The target is a metalloregulator ArsR/SmtB family transcription factor from unclassified Opitutaceae.

Target sequence: MTEDSETSLRDAAQLMNVLADPARLRILNLLRAKSELCSCEIGPITGYIPSKISRHLSVLKQAGLLHERRDGTFIHYRLVQSSDPVIERLLGIVDILARTEPCLQQDRALPHSEAIPNILPLSIL

Starting minibinder sequence: WNESEKKERKRRNKQLILMLARIILIFEARGESFEDAVEYLKQMAEFYNFSDFAKRVIKVLETLSAKDALKFLEEVYNELEKQ

This is the structural model for those sequences.
Amino acid sequence: MTEDSETSLRDAAQLMNVLADPARLRILNLLRAKSELCSCEIGPITGYIPSKISRHLSVLKQAGLLHERRDGTFIHYRLVQSSDPVIERLLGIVDILARTEPCLQQDRALPHSEAIPNILPLSIL
Amino acid sequence: WNESEKKERKRRNKQLILMLARIILIFEARGESFEDAVEYLKQMAEFYNFSDFAKRVIKVLETLSAKDALKFLEEVYNELEKQ
């Protein structure tokens, strides 16, 4: 049936559409560089307001690209481990962009949760 | 309210303090004003429905300079450690 025969192609088109947004590329870039990030940090790093980040994270999660982990008030996100060659290649495009795009490089350079429990001593320096 | 729940609440409050300090530092590194950082923290508090503790801390930050804000957050962190 035509709808069934196009399901895989429709899924691939949706993945490409997910990447067709600068905000989502910036979020993917951060999650490629870091193993896990709190949504509360993604906003400040990118400069987007919380509602914008939440909407884009929802799109990424609905596309099957994110796992979330709740820790009290905060939700942490990481990329799904996938053997799907389309997903691998699309995320590889983000890595290629990160080599040349200043905003992606700047995002990766900012402080984040990996610099973890002792940040206050560092921040006071 | 057992000892396990008390320890978990303490842990979450300490994580919050570190997160607030990190956000202030992120705004500083971006060249943004401290006032913008505090406004962003207020937006987060509403959007993520922060606890009363967190909202009170942010309210104090509104009255401080960036330098004093980081010192205040360190003092709050140290008070939480004493509990």

All structures and binding effects described here came from computational prediction, not from laboratory measurement.

## Round 1

The binder received serine in place of Ala29, tyrosine in place of Arg30 and methionine in place of Phe47. It was predicted to bind far worse than the starting design, which served as the reference. Phe47 had rested against the target's Pro50, Ser51 and Ser54, and Arg30 against target Leu110, which Ala29 only grazed. The variant could not be placed reliably on the target, so its contacts offered no explanation.

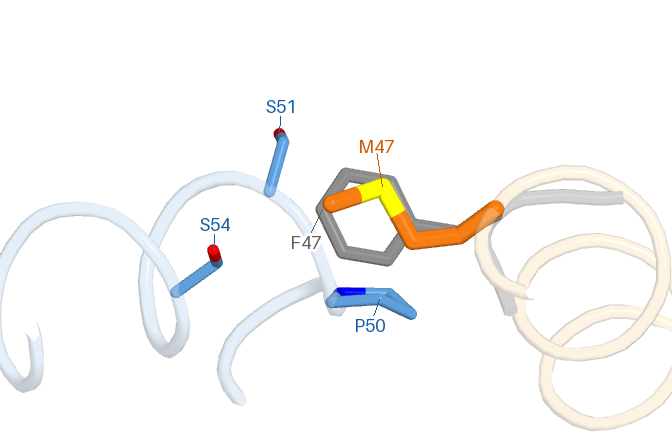
Methionine (orange) in place of Phe47 (gray), with the variant overlaid on the reference pose beside target Pro50, Ser51 and Ser54 (blue). These views use one predicted model apiece and draw its polar contacts as dashes; the text follows the consensus of the predictions, so the two can differ.

## Round 2

Alanine in place of Arg22 accompanied tyrosine in place of Arg30 and methionine in place of Phe47. Predicted affinity was far lower, and the reference stood. Alanine could not reproduce the salt bridge from Arg22 to target Glu41, and again no dependable pose emerged. The edits shared with round 1 were plausible culprits, though neither was tested alone.

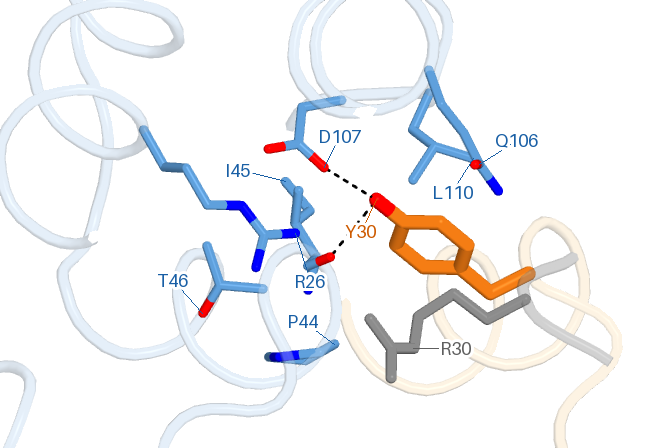
Tyrosine in place of Arg30, near target Pro44, Ile45 and Leu110.

## Round 3

This round put histidine in place of Glu8, methionine in place of Ala21 and lysine in place of Arg22. Predicted affinity was essentially unchanged, and the edits were not kept. His8 removed a negative charge near target Asp71, but neither it nor Met21 made a lasting contact. Lys22 preserved the salt bridge to target Glu41, suggesting that either positive side chain could serve there.

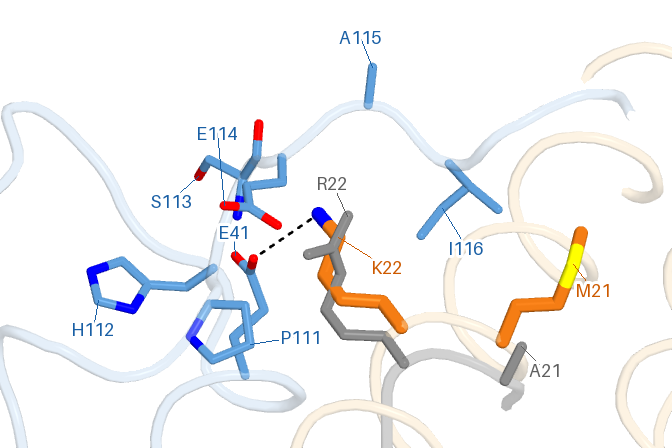
Lysine in place of Arg22 and methionine in place of Ala21, with target Glu41, Ser113 and Ile116.

## Round 4

The edits were alanine in place of Arg22, valine in place of Ile23 and phenylalanine in place of Ile26. Their predicted effect was strongly negative. Val23 and Phe26 kept their predecessors' contacts around target Pro44. Ala22, however, touched only target Ile116 and gave up the Glu41 salt bridge, while binder Tyr77 lost target Leu120. The missing charge pair was a likely, though not isolated, contributor.

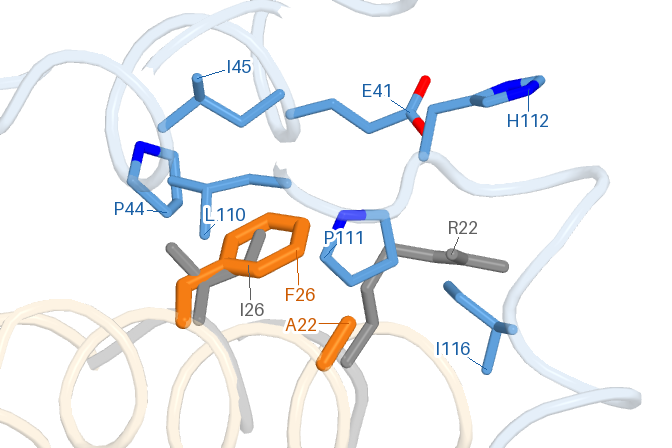
Phenylalanine in place of Ile26 and alanine in place of Arg22, with target Glu41, Pro44, Ile45 and Pro111.

## Round 5

Tyrosine in place of Leu18, phenylalanine in place of Tyr40 and glutamine in place of Tyr48 were predicted to destabilize the complex greatly. Lacking a hydroxyl, Phe40 kept its packing but lost the hydrogen bond to the backbone of the target's own Tyr48, which may have been costly. Binder Gln48 still bonded to target Ser39, while Tyr18 exchanged target Ile119 and Leu120 for Leu122.

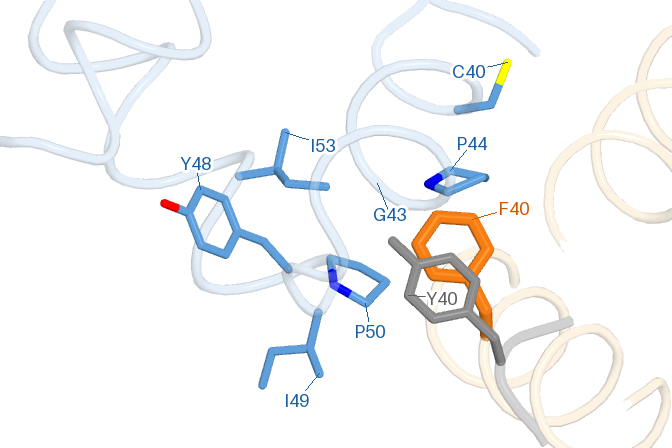
Phenylalanine in place of Tyr40, among target Gly43, Pro44, Tyr48 and Pro50.

## Round 6

With tyrosine in place of Glu8 and proline in place of Ala29, the design was predicted to bind much worse. Tyr8 found no stable partner. Pro29 settled against target Leu110, but binder Ile26 lost target Pro111. Proline lacks the backbone hydrogen that helices use for bonding, so it may have distorted the binder's first helix.

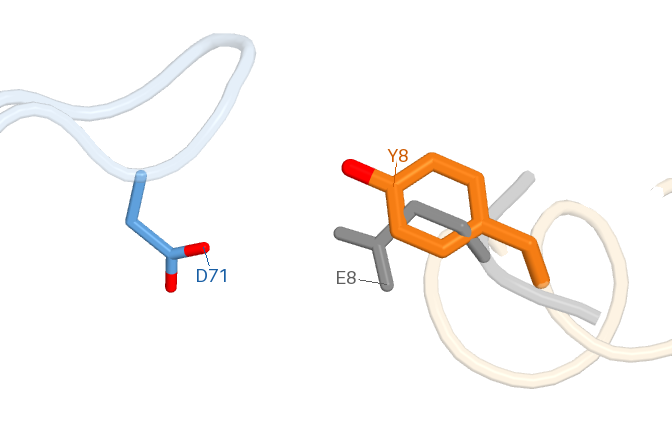
Tyrosine in place of Glu8, shown with target Asp71.

## Round 7

The binder received lysine in place of Arg22 and lysine in place of Arg30. The predicted effect was positive, and this design became the reference. Lys22 retained the salt bridge to target Glu41. Lys30 stayed against target Leu110 and added a hydrogen bond to the backbone of Pro44, whose carbonyl suits a lysine's amino group. Because Lys22 had appeared in a neutral combination in round 3, Lys30 seemed the likelier source of the gain, though no variant isolated it.

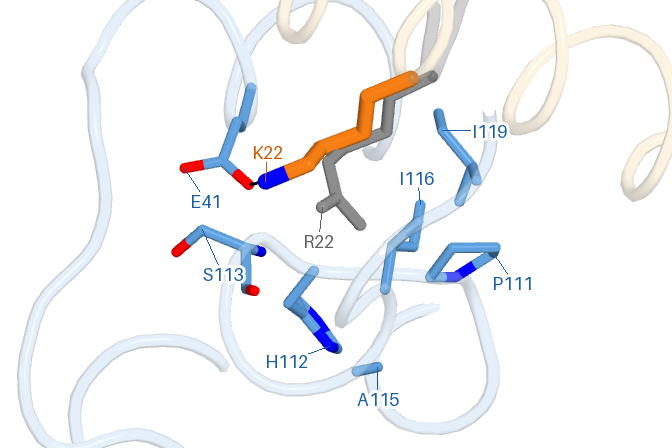
Lysine in place of Arg22, beside target Glu41, His112 and Ile116.

## Round 8

This round combined tyrosine in place of Met19, phenylalanine in place of Ala21 and glutamine in place of Phe47. Predicted affinity was much lower than for the new reference. Flexible Met19 had fitted against target Cys38, Cys40, Glu41 and Phe74, where a rigid ring might not fit, and the Phe47 ring that covered target Pro50 was also gone. Without a trustworthy pose, both explanations remained guesses.

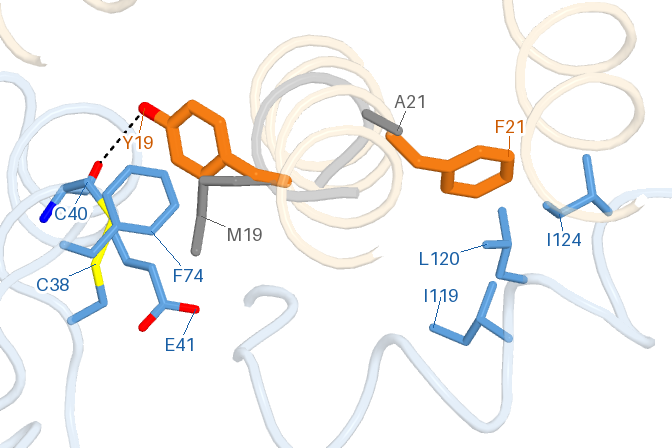
Tyrosine in place of Met19 and phenylalanine in place of Ala21, with target Cys40, Phe74 and Ile119.

## Round 9

Glutamate in place of Ser4, leucine in place of Phe53 and leucine in place of Glu74 had a roughly neutral predicted effect, and the reference stayed. Binder positions 4 and 53 had no consistent target contact before or after. Position 74 went from brushing target Leu120 to brushing Pro121. Such peripheral sites fitted the outcome, although binder Tyr48 did lose its contact with target Pro50.

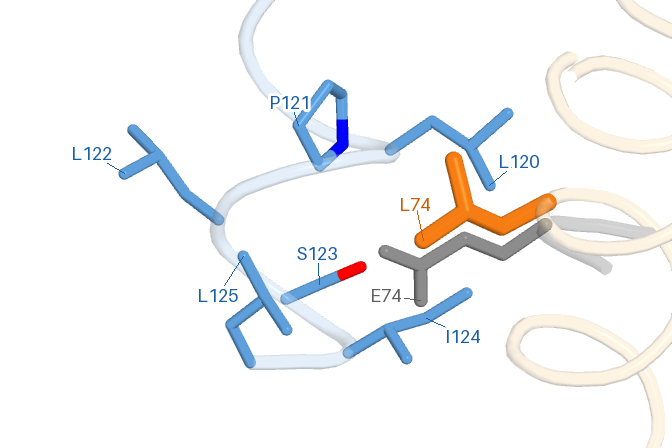
Leucine in place of Glu74, alongside target Leu120 through Leu125.

## Round 10

The edits were isoleucine in place of Met19, glutamine in place of Met44 and lysine in place of Glu74. Together they were predicted to destabilize the complex severely. Gln44 still lay against target Cys40, and Lys74 reached target Leu120. Of methionine's target partners, Ile19 kept only Phe74, and binder Gln15 lost its hydrogen bond to target Asp71. The shorter, branched isoleucine probably filled its site less well.

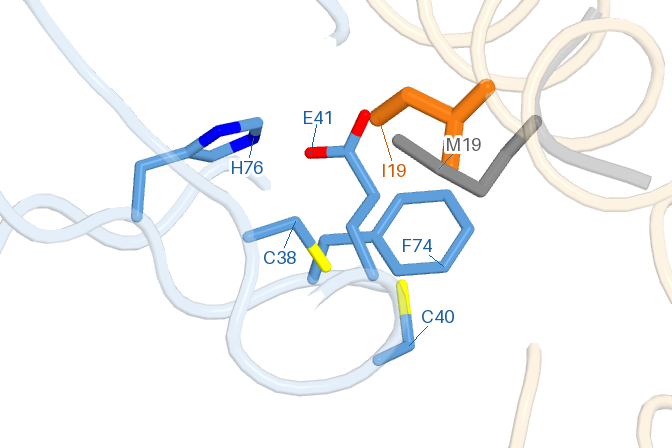
Isoleucine in place of Met19, facing target Cys38, Cys40, Glu41 and Phe74.

## Round 11

The binder's first helix took tyrosine in place of Arg11, lysine in place of Arg12 and threonine in place of Ile23. Predicted affinity was higher, and all three entered the reference. Tyr11 replaced a salt bridge to target Asp71 with a hydrogen bond and packing against the same residue. Lys12 and Thr23 maintained the contacts with target Gly72 and Pro44, respectively. Binder Gln15 gained hydrogen bonds to the target backbone at Asp71 and Thr73, so a closer fit to that loop may have outweighed some packing lost by binder Met19 and Phe50.

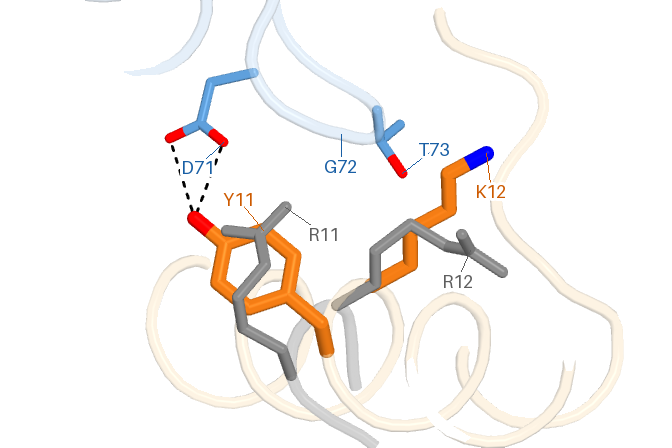
Tyrosine in place of Arg11 and lysine in place of Arg12, by target Asp71, Gly72 and Thr73.

## Round 12

Glutamate in place of Leu18, glutamine in place of Met44 and tyrosine in place of Phe50 left predicted affinity about level, and the variant was set aside. Binder position 18 remained at the fringe of the interface, and Tyr50 lay on target Phe74 as phenylalanine had. Gln44 traded packing against target Cys40 for a hydrogen bond to its backbone, perhaps an even exchange.

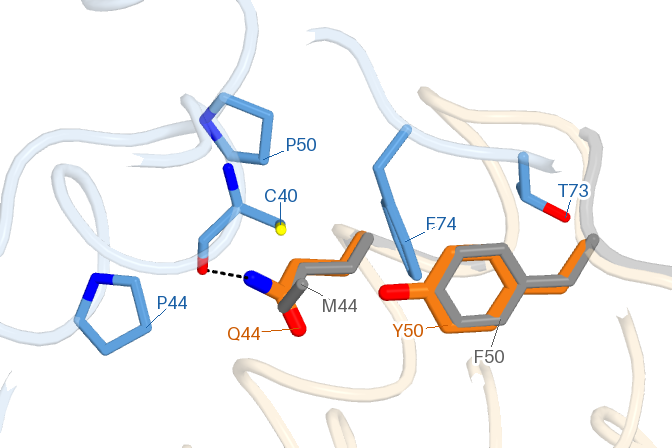
Glutamine in place of Met44 and tyrosine in place of Phe50, with target Cys40 and Phe74.

## Round 13

This round put valine in place of Met44, arginine in place of Leu73 and isoleucine in place of Glu74. The variant was predicted to bind far worse. The short Val44 no longer reached target Cys40, Ile74 lost glutamate's contact with target Ile124, and Arg73 made no lasting contact. The binder also shifted, parting its Tyr11 and Lys12 from target Asp71 and Gly72. Which edit caused the movement was unclear.

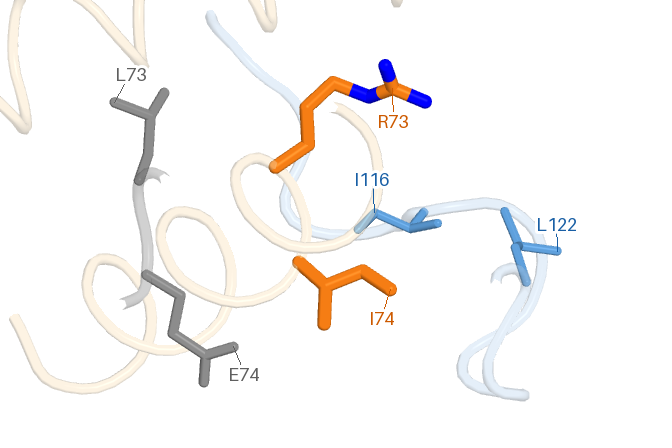
Isoleucine in place of Glu74 and arginine in place of Leu73, with the old binder overlaid on the new pose and target Ile116 and Leu122 shown.

## Round 14

Tryptophan in place of Leu18, phenylalanine in place of Ala29 and isoleucine in place of Tyr40 had a negative predicted effect. Trp18 spread over target Ser113, Ile116, Pro117, Leu120 and Pro121, and Phe29 met target Leu110. Ile40, however, gave up tyrosine's firm packing on target Gly43, Pro44 and Pro50 and its hydrogen bond to the target's Tyr48 backbone. Extra hydrophobic contact at the edge apparently could not make up for that loss.

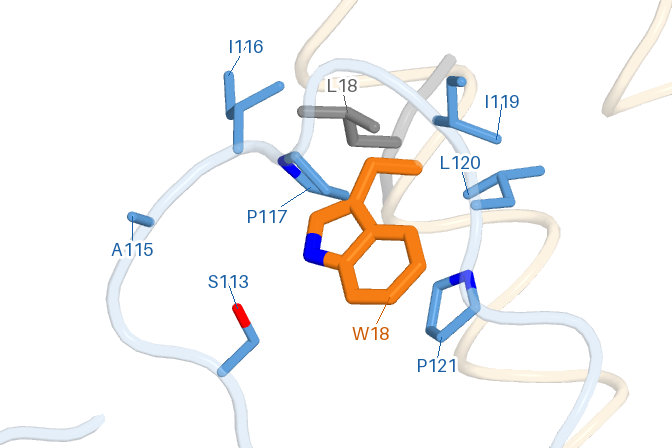
Tryptophan in place of Leu18, with target Ile116, Pro117, Leu120 and Pro121.

## Round 15

The binder received phenylalanine in place of Gln15, tryptophan in place of Thr23 and phenylalanine in place of Gln43. Predicted affinity was far lower, and no credible pose was found. A phenylalanine side chain could not supply Gln15's hydrogen bonds to target Asp71 and Thr73, and tryptophan may have been too large beside target Pro44. Gln43 had only skimmed target Ile49 and Pro50.

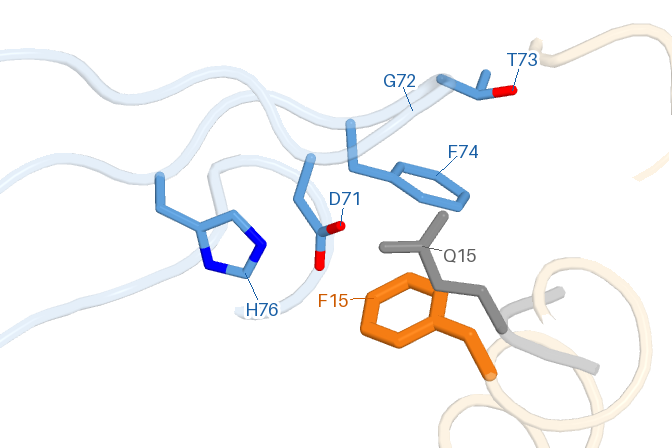
Phenylalanine in place of Gln15, with target Asp71, Gly72, Thr73 and Phe74.

## Round 16

Glutamine in place of Leu16, glutamate in place of Leu18 and glutamine in place of Met44 were predicted to stabilize the complex, and the variant became the reference. Leu16 had packed against target Thr73 and Phe74, whereas Gln16 both touched and hydrogen-bonded to Thr73. Gln44 bonded to the backbone of target Cys40, and Glu18 had no regular partner. Binder Gln15 exchanged its bond to the side chain of target Asp71 for one to Thr73, and binder Tyr48 gained one to the target's Ser39 backbone.

Round 12 had included Glu18 and Gln44 without a gain, hinting that Gln16 mattered by pairing with the threonine hydroxyl. That variant also carried Tyr50, however, so the comparison was imperfect.

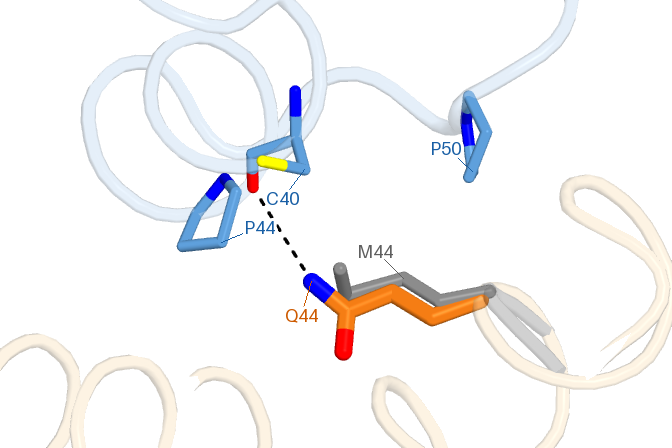
Glutamine in place of Met44, near target Cys40, Pro44 and Pro50.

## Round 17

The edits were glutamate in place of Lys30, tryptophan in place of Phe47 and aspartate in place of Glu74. The predicted effect was strongly negative, and the variant's position on the target was uncertain. Glutamate could not donate lysine's hydrogen bond to target Pro44. Tryptophan may have crowded target Pro50, and aspartate may have been too short for the bonds Glu74 by then made with target Ser123.

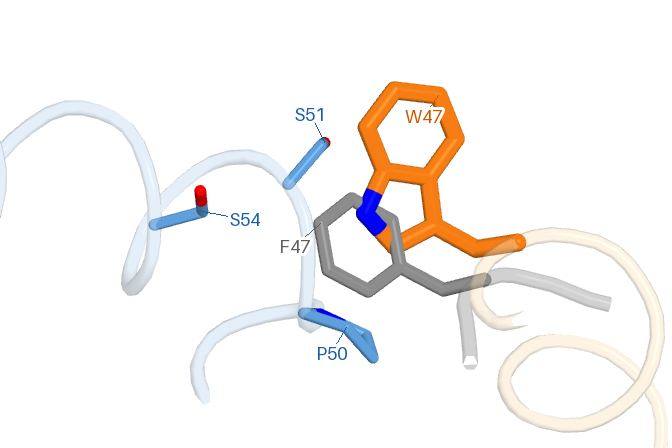
Tryptophan in place of Phe47, with the variant overlaid on the reference pose beside target Pro50, Ser51 and Ser54.

## What the target wants

The best design came from round 16 and was predicted to bind far better than the start. It carried Tyr11, Lys12, Gln16, Glu18, Lys22, Thr23, Lys30 and Gln44.

Final sequence: WNESEKKERKYKNKQQIEMLAKTILIFEAKGESFEDAVEYLKQQAEFYNFSDFAKRVIKVLETLSAKDALKFLEEVYNELEKQ

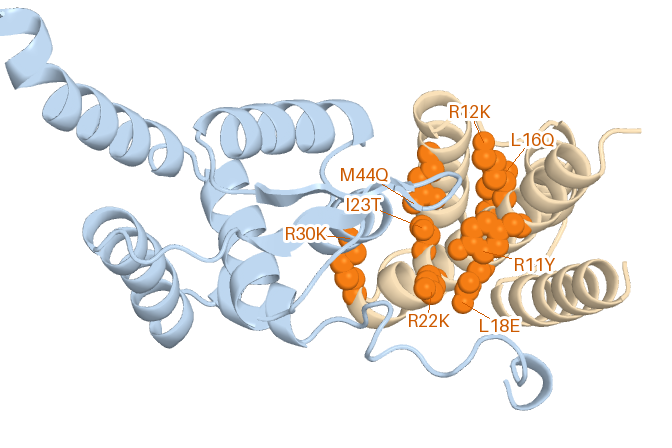
The final complex, with the target in pale blue, the binder in pale orange and side chains that differ from the start as orange spheres.

The predictions favored hydrogen-bonding side chains at binder positions 11, 15 and 16, facing the target loop from Asp71 to Thr73. They also favored donors able to reach the target backbone, as binder Lys30, Tyr40, Gln44 and Tyr48 did, although methionine also served at 44. Packing came from flexible Met19 against target Cys40 and Phe74, from Thr23, Ile26 and Phe27 around target Pro44, and from Phe47 and Phe50 on target Pro50 and Phe74, respectively. Arginine or lysine suited binder position 22, though its salt bridge was not among the final contacts.

Since edits always came in groups, the cautions are inferences. The predictions argued against replacing binder Met19, Tyr40 or Phe47, and against alanine at 22, proline at 29, valine at 44, tyrosine or glutamate at 30, and bulky rings at 15 or 23. Overall, they favored keeping the existing aromatic contacts and adding well-placed hydrogen bonds around them.